An arginine in a short loop between two helices is the landmark of this site on a metal-binding protein from Bacteroidota. Those helices and a neighbouring patch of strands make up the surface facing our binder, a nanobody. All structures and binding outcomes here are computed, and none has been tested by experiment.

The target sequence is: MKKLPKLGCACEKQDLIESEYRTSNVGIDFTGGRNAEVSIIQCKLCQRIWLKYLVENESLTKSWRWYKGIIAKKEVAGMRPEDAVEHLENLDWYIFGGSYFESTGTFGQGKLNVDL

The starting nanobody, numbered sequentially rather than by an antibody scheme, is: QVQLVESGGALVQPGGSLRLSCAASGRGFSEYNMRWYRQAPGKEREWVAYIFPGSDLILYEDSVKGRFTISRDDARNTVYLQMNSLKPEDTAVYYCAARLPSGRGTPDYWGQGTQVTVSS

Here is the predicted structure of the unmutated complex.
Amino acid sequence: MKKLPKLGCACEKQDLIESEYRTSNVGIDFTGGRNAEVSIIQCKLCQRIWLKYLVENESLTKSWRWYKGIIAKKEVAGMRPEDAVEHLENLDWYIFGGSYFESTGTFGQGKLNVDL
Amino acid sequence: QVQLVESGGALVQPGGSLRLSCAASGRGFSEYNMRWYRQAPGKEREWVAYIFPGSDLILYEDSVKGRFTISRDDARNTVYLQMNSLKPEDTAVYYCAARLPSGRGTPDYWGQGTQVTVSS
């Protein structure tokens, strides 16, 4: 049975509070009217670099979803907001959570649930 | 819209240092993600360093980490690349690039490049 990967840092299990990351904005993904915030975050503890995708449907309560997946430094330089979903969907794994999922961090793979 | 002009490229001996500058014209420089790329003869353009606006997040390609330092001076609308311990493998045309981290279709802006040659 395959379990979660062995991780040396809590940031690989859940989304830590904002003060635990260095954060920089990539931009807004407007695909499908989502207005999703795309950012690069670096964990201050382990220096891991993540691509974070944060989306809600403002007409619904408890619709916040965040997705966080590994991104190589070389890929950061070319990352555009509209390409973030494809990047995350092609990873072996990512972490997601938010009020919609009632989760502070769950491992996922494959298609992101970004349209509500 | 922003225009970028690189300067500071030169011929230098191995082990030497250079400081490249990228002067930006236009408004809103402090909001741009600024980057350096380089292109060696016969090779594809590769990323060198990245500095985000309003944050302490700075990233380097592994082969230059510890030798190169990217910095920005928002008051002067300028980004710098301090290059130390230069090697012949660093020979390339160095390009400055900028991207505004806003909406769909935000273009990349590129300078024309400055030549760095590291040779005895």

That arginine is the target's Arg80, and the binder meets it with its CDR3 loop. CDR2 lies across the strands and the helix carrying target Lys73, Val76 and Ala77, which CDR1 and the framework also touch. Each round mutates the working design, meaning the best so far, and is judged against it.

Round 1 pairs Arg35Lys in CDR1 with Leu57Val in CDR2, and the binder is predicted to bind less avidly. Arg35 donates a hydrogen bond to the backbone of target Ala77, while Leu57 rests on target Ser24, Ile40 and Gln42. Both replacements keep the general chemistry but shorten the reach. The variant has no reliable modelled placement, and neither mutation can be blamed alone.

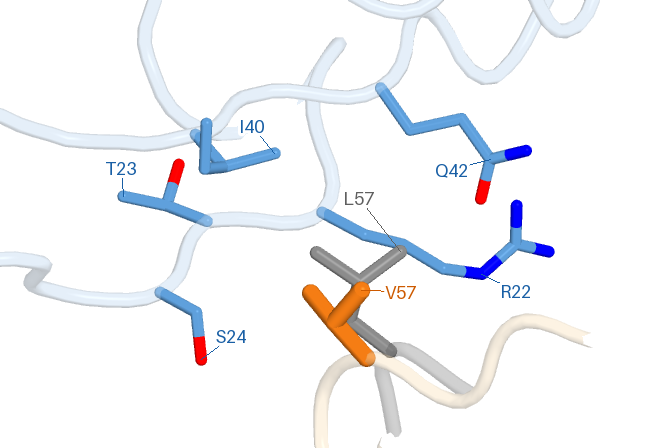
Leu57Val beside target Ser24, Ile40 and Gln42, with the old side chain gray, the new one orange and target residues blue. Only one of the repeated predictions is pictured each time, with dashes for its possible hydrogen bonds; the text counts only contacts that most of the models share.

In round 2, our model suggests that Arg99Met hinders recognition of the target. The CDR3 arginine lies against target Arg80 and hydrogen-bonds to the backbone of target Met79. Methionine removes the pairing of like charges but cannot donate that bond, which may be the greater cost. Its own position is uncertain.

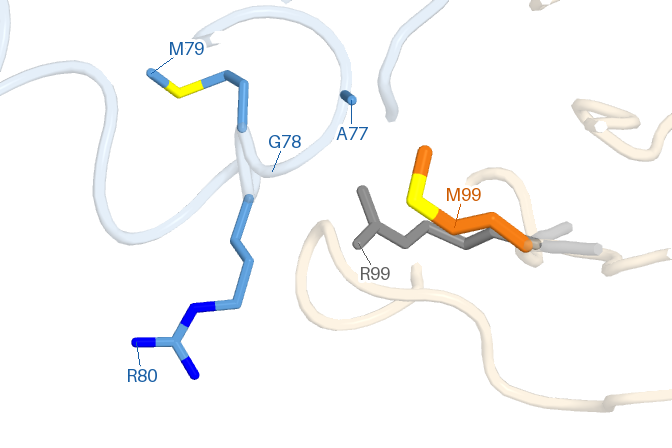
Arg99Met beside the target stretch from Ala77 to Arg80.

Arg104Tyr, in round 3, is a predicted loss for binding. This CDR3 arginine leans on target Phe30, a seemingly natural partner for an aromatic ring. The tyrosine variant yields no trustworthy complex, however, so the contacts leave the loss unexplained.

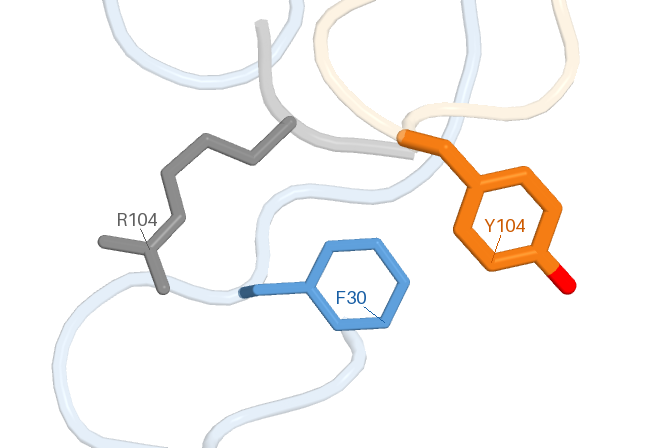
Arg104Tyr near target Phe30, with the variant laid onto the earlier design's pose.

With Leu59Met in round 4, the modelled binder may well hold the target less avidly. Leu59, in CDR2, sits against Lys73 and Val76 of the target helix. Methionine is also hydrophobic, but unbranched and more flexible, so it may fit there less snugly. The model cannot place it with confidence.

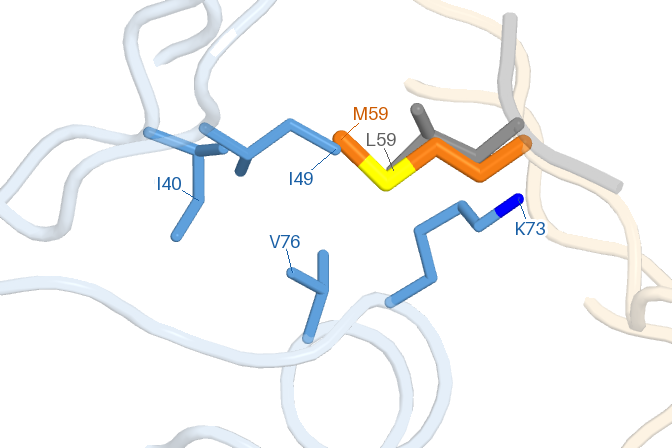
Leu59Met among target Ile40, Ile49, Lys73 and Val76.

Round 5 brings Asn33Val, which our model suggests impairs recognition. Asn33, in CDR1, only grazes target Asn25, and the variant has no dependable pose. So faint a contact explains little, though a branched, nonpolar valine might disturb the binder's own loop.

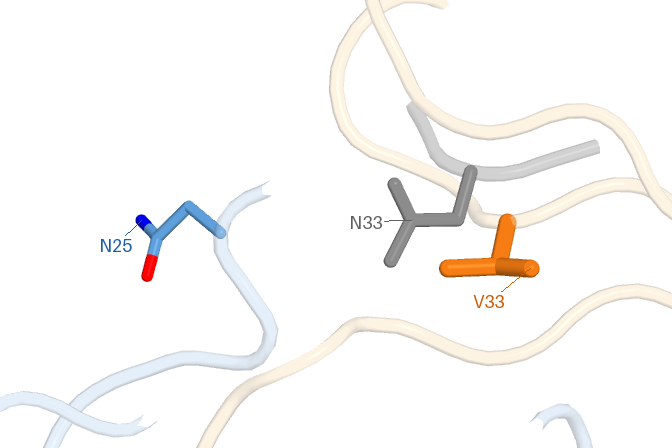
Asn33Val near target Asn25.

In round 6, Asp56Leu is computed to be a loss for binding. The CDR2 aspartate sits at the rim, just reaching target Arg22. Leucine gives up a negative charge near that positive side chain, a possible cost that the unsettled prediction cannot confirm.

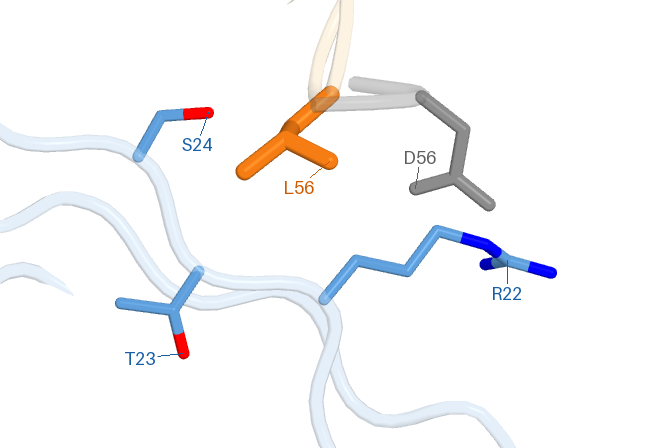
Asp56Leu beside target Arg22, Thr23 and Ser24.

With Arg35Asn in round 7, the binder is expected to bind much as before. The shorter asparagine loses the hydrogen bond to the backbone of target Ala77 and scarcely reaches that residue. Meanwhile binder Asp56 gains a bond to the backbone of target Thr23, which may compensate. Arginine therefore seems replaceable here, but the starting sequence remains the working design.

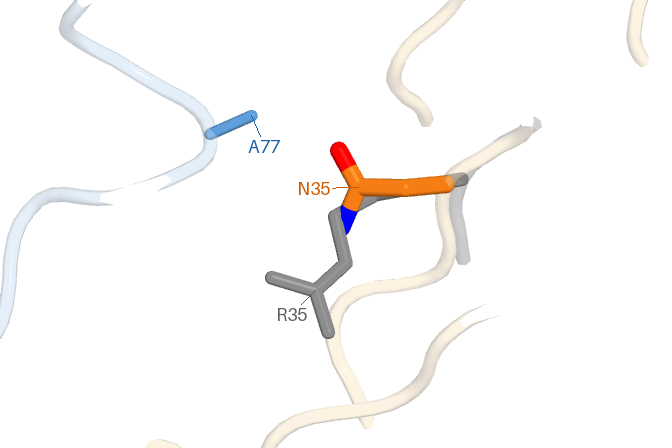
Arg35Asn next to target Ala77.

In round 8, our model suggests that Ser102Gly greatly enhances recognition. The CDR3 serine only brushes target Gly27 and Ile28, whereas glycine hydrogen-bonds through its backbone to both the backbone of target Val26 and target Arg80. Its neighbours follow: the backbones of binder Gly103 and Arg104 bond to target Arg80 and Glu82 respectively, and binder Arg99 adds a bond to the backbone of target Ala77. Binder Pro101 gives up its packing against target Val26.

Glycine can adopt backbone angles that are costly for other residues, which probably lets the loop settle against the target. Notice how removing a side chain can add interactions along a whole segment. Gly102 enters the working design.

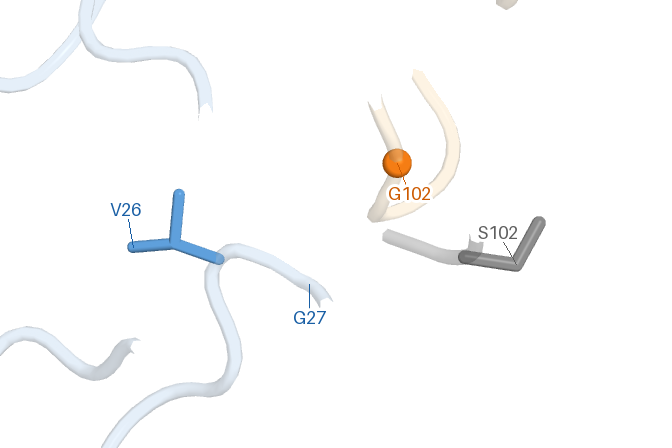
Ser102Gly alongside target Val26 and Gly27.

Tyr50Trp, in round 9, is a large predicted loss for binding. Tyr50, in CDR2, presses against Val76 and Ala77 on the target helix. No convincing complex emerges with tryptophan, perhaps because its double ring needs more room than the helix leaves.

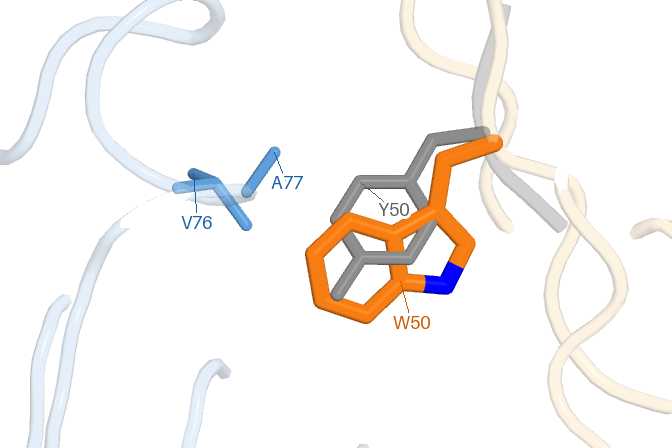
Tyr50Trp facing target Val76 and Ala77.

With Tyr50Leu and Leu57Phe together in round 10, the binder is predicted to bind more avidly. Leu50 only skims target Val76 and Ala77, where tyrosine packed, and binder Arg35 now nestles against that alanine. At position 57, leucine's contact with target Ile40 and Gln42 widens under phenylalanine to include Arg22, Thr23, Ser24 and Ile41. A broad, flat ring plausibly suits the face of these strands, although this round cannot divide the credit. Both mutations are carried forward.

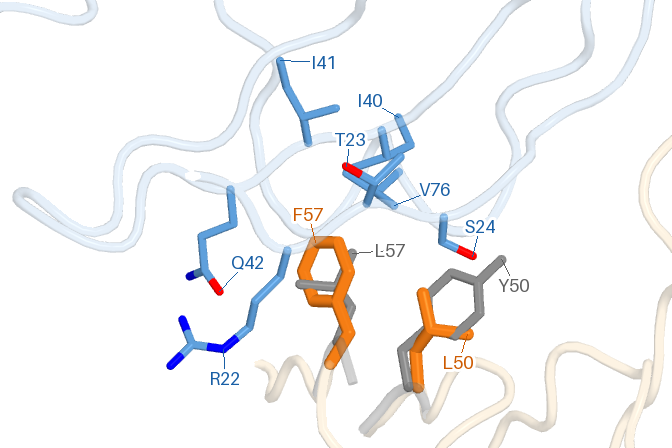
Leu57Phe and Tyr50Leu with target Arg22 to Ser24, Ile40 to Gln42, and Val76.

Round 11 tries Pro101Gly, and our model suggests that it severely hinders recognition. Proline rests on target Asn25, while glycine hardly meets Asn25 or Val26. The binder shifts, its Gly102 and Gly103 lose their backbone bonds to target Arg80, and its Phe57 leaves target Ile41. Proline's ring restricts the backbone and probably holds CDR3 in shape, so freedom that helps at one position can hurt at the next.

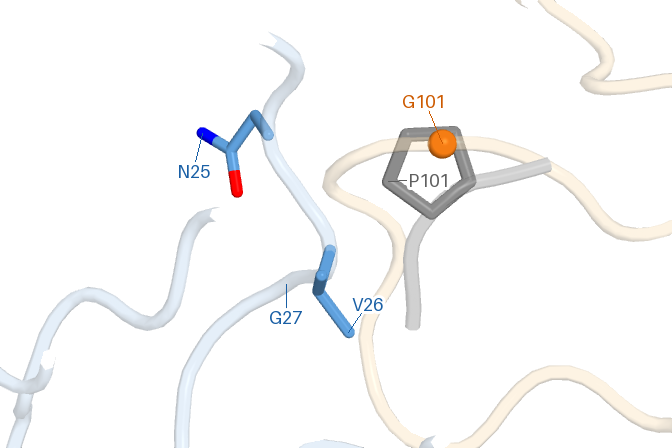
Pro101Gly beside target Asn25, Val26 and Gly27.

In round 12, Phe57Met with Arg99Lys is a heavy loss for predicted binding. Methionine removes the ring spread over the target strands. Lysine keeps the charge but lacks the forked guanidinium group with which Arg99 bonds to the backbones of target Ala77 and Met79. Either change could be responsible, and the variant's pose is too uncertain to interpret.

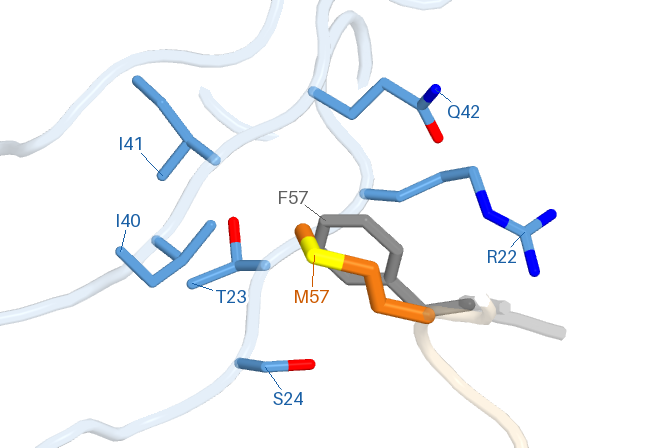
Phe57Met over target Arg22 to Ser24 and Ile40 to Gln42.

With Phe52His and Arg104His in round 13, the binder is expected to bind far less avidly. Phe52, in CDR2, lies on target Ser24. Arg104 by now rests against target Glu82, bonds to it through its own backbone and forms a salt bridge with target Asp83. Histidine, shorter and mostly uncharged, would struggle to keep that bridge, but with paired mutations and no reliable structure the cause stays open.

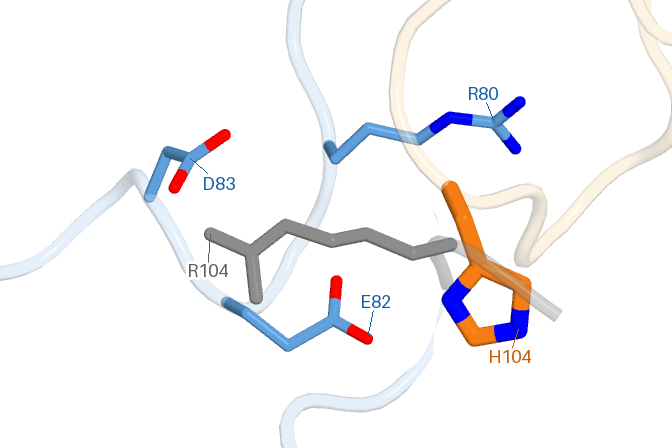
Arg104His near target Arg80, Glu82 and Asp83, with the variant laid onto the earlier design's pose.

In round 14, our model suggests that Gly103Ala sharply weakens recognition. Glycine's backbone bonds to target Arg80, whereas alanine keeps no consistent contact. Binder Gly102 also loses its bond to Arg80, and binder Arg104 loses its hydrogen bond to target Glu82 and its bridge to Asp83. New packing, of binder Phe52 on target Ile40 and binder Pro101 on target Val26, does not make up the difference. One added methyl group appears enough to distort this turn.

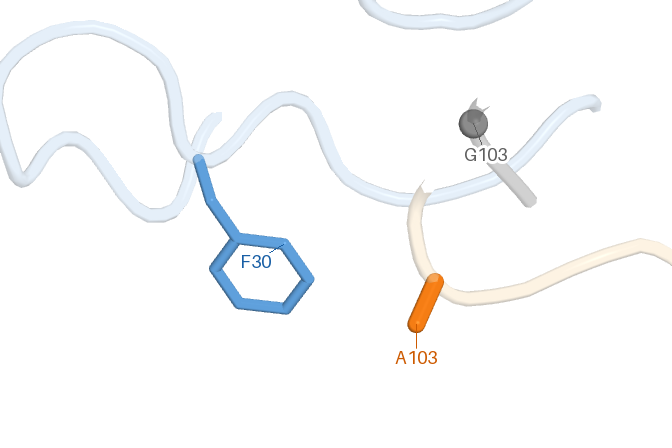
Gly103Ala near target Phe30, with the old binder laid onto the new pose.

Asp108Glu, in round 15, is predicted to be roughly binding-neutral. The CDR3 aspartate forms a salt bridge with target Arg80, which the longer glutamate only grazes. Binder Pro101 gains packing on target Val26, while binder Arg35 and Trp47 lose theirs on target Ala77. This suggests that the exact bridge is dispensable, at least with an acid still nearby. The working design keeps Asp108.

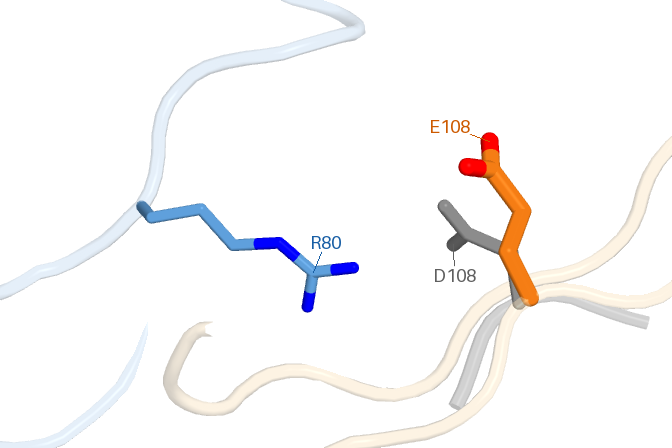
Asp108Glu next to target Arg80.

With Phe52Asn in round 16, the modelled binder may well hold the target more avidly. Phenylalanine simply lies against target Ser24, while asparagine hydrogen-bonds to it, and a small amide is plausibly the better partner for a polar serine. Binder Leu50 also closes onto target Ala77, though binder Phe57 draws away from target Ile41 and Gln42. Asn52 joins the working design.

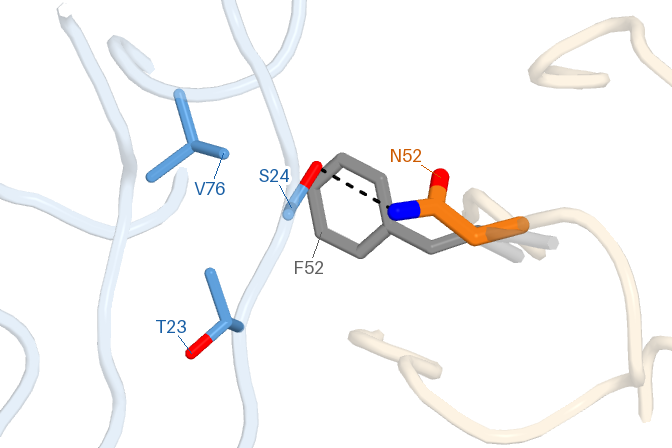
Phe52Asn with target Thr23, Ser24 and Val76.

In round 17, our model suggests that Phe57Leu, a return to the starting residue, strongly hinders recognition. The ring covers target Arg22, Thr23, Ser24 and Ile40. Leucine keeps Ser24 and Ile40 and picks up Gln42 but lets go of Arg22 and Thr23, and added packing of binder Asn52 on target Ser24 does not compensate. This isolates position 57, where the ring's wider reach seems to matter. Phe57 stays.

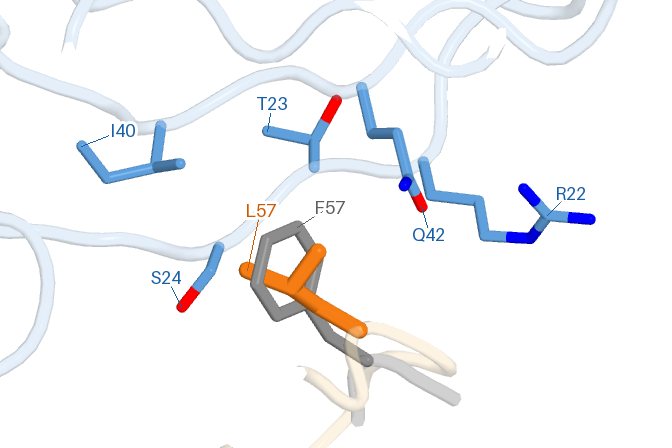
Phe57Leu over target Arg22, Thr23, Ser24, Ile40 and Gln42.

The best design overall carries Tyr50Leu, Phe52Asn, Leu57Phe and Ser102Gly, and is predicted to bind far better than the start, with a confidently modelled interface.

Its sequence is: QVQLVESGGALVQPGGSLRLSCAASGRGFSEYNMRWYRQAPGKEREWVALINPGSDFILYEDSVKGRFTISRDDARNTVYLQMNSLKPEDTAVYYCAARLPGGRGTPDYWGQGTQVTVSS

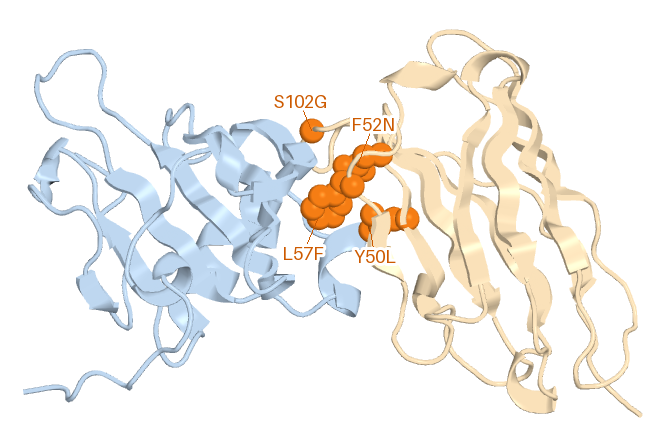
The whole final complex, with the target pale blue, the binder pale orange and side chains that differ from the start as orange spheres.

Against this target, the predictions favor above all a CDR3 that presents its backbone to target Val26, Arg80 and Glu82. That means a rigid proline at binder position 101 followed by glycines at 102 and 103. Arginines flank this turn, with binder Arg99 bonding to the target backbone at Ala77 and Met79, and binder Arg104 pairing with target Asp83. Either acid serves at binder position 108, and either arginine or asparagine at 35, at least in the starting design.

In CDR2, they favor an aromatic ring at 57 across the target strands, a small hydrogen-bonding side chain at 52 for target Ser24, and leucine at 59 against target Ile49 and Val76. Leucine is accommodated at 50, though its separate contribution is untested. The framework's Trp47, Tyr60 and Asp62 gather around target Lys73 and are never varied.

The changes to avoid, on these predictions, are extra bulk at binder position 50, losing the ring at 57, hydrophobic replacements at 33 and 56, giving up either CDR3 arginine, and anything that loosens or crowds the turn beside the target's Arg80.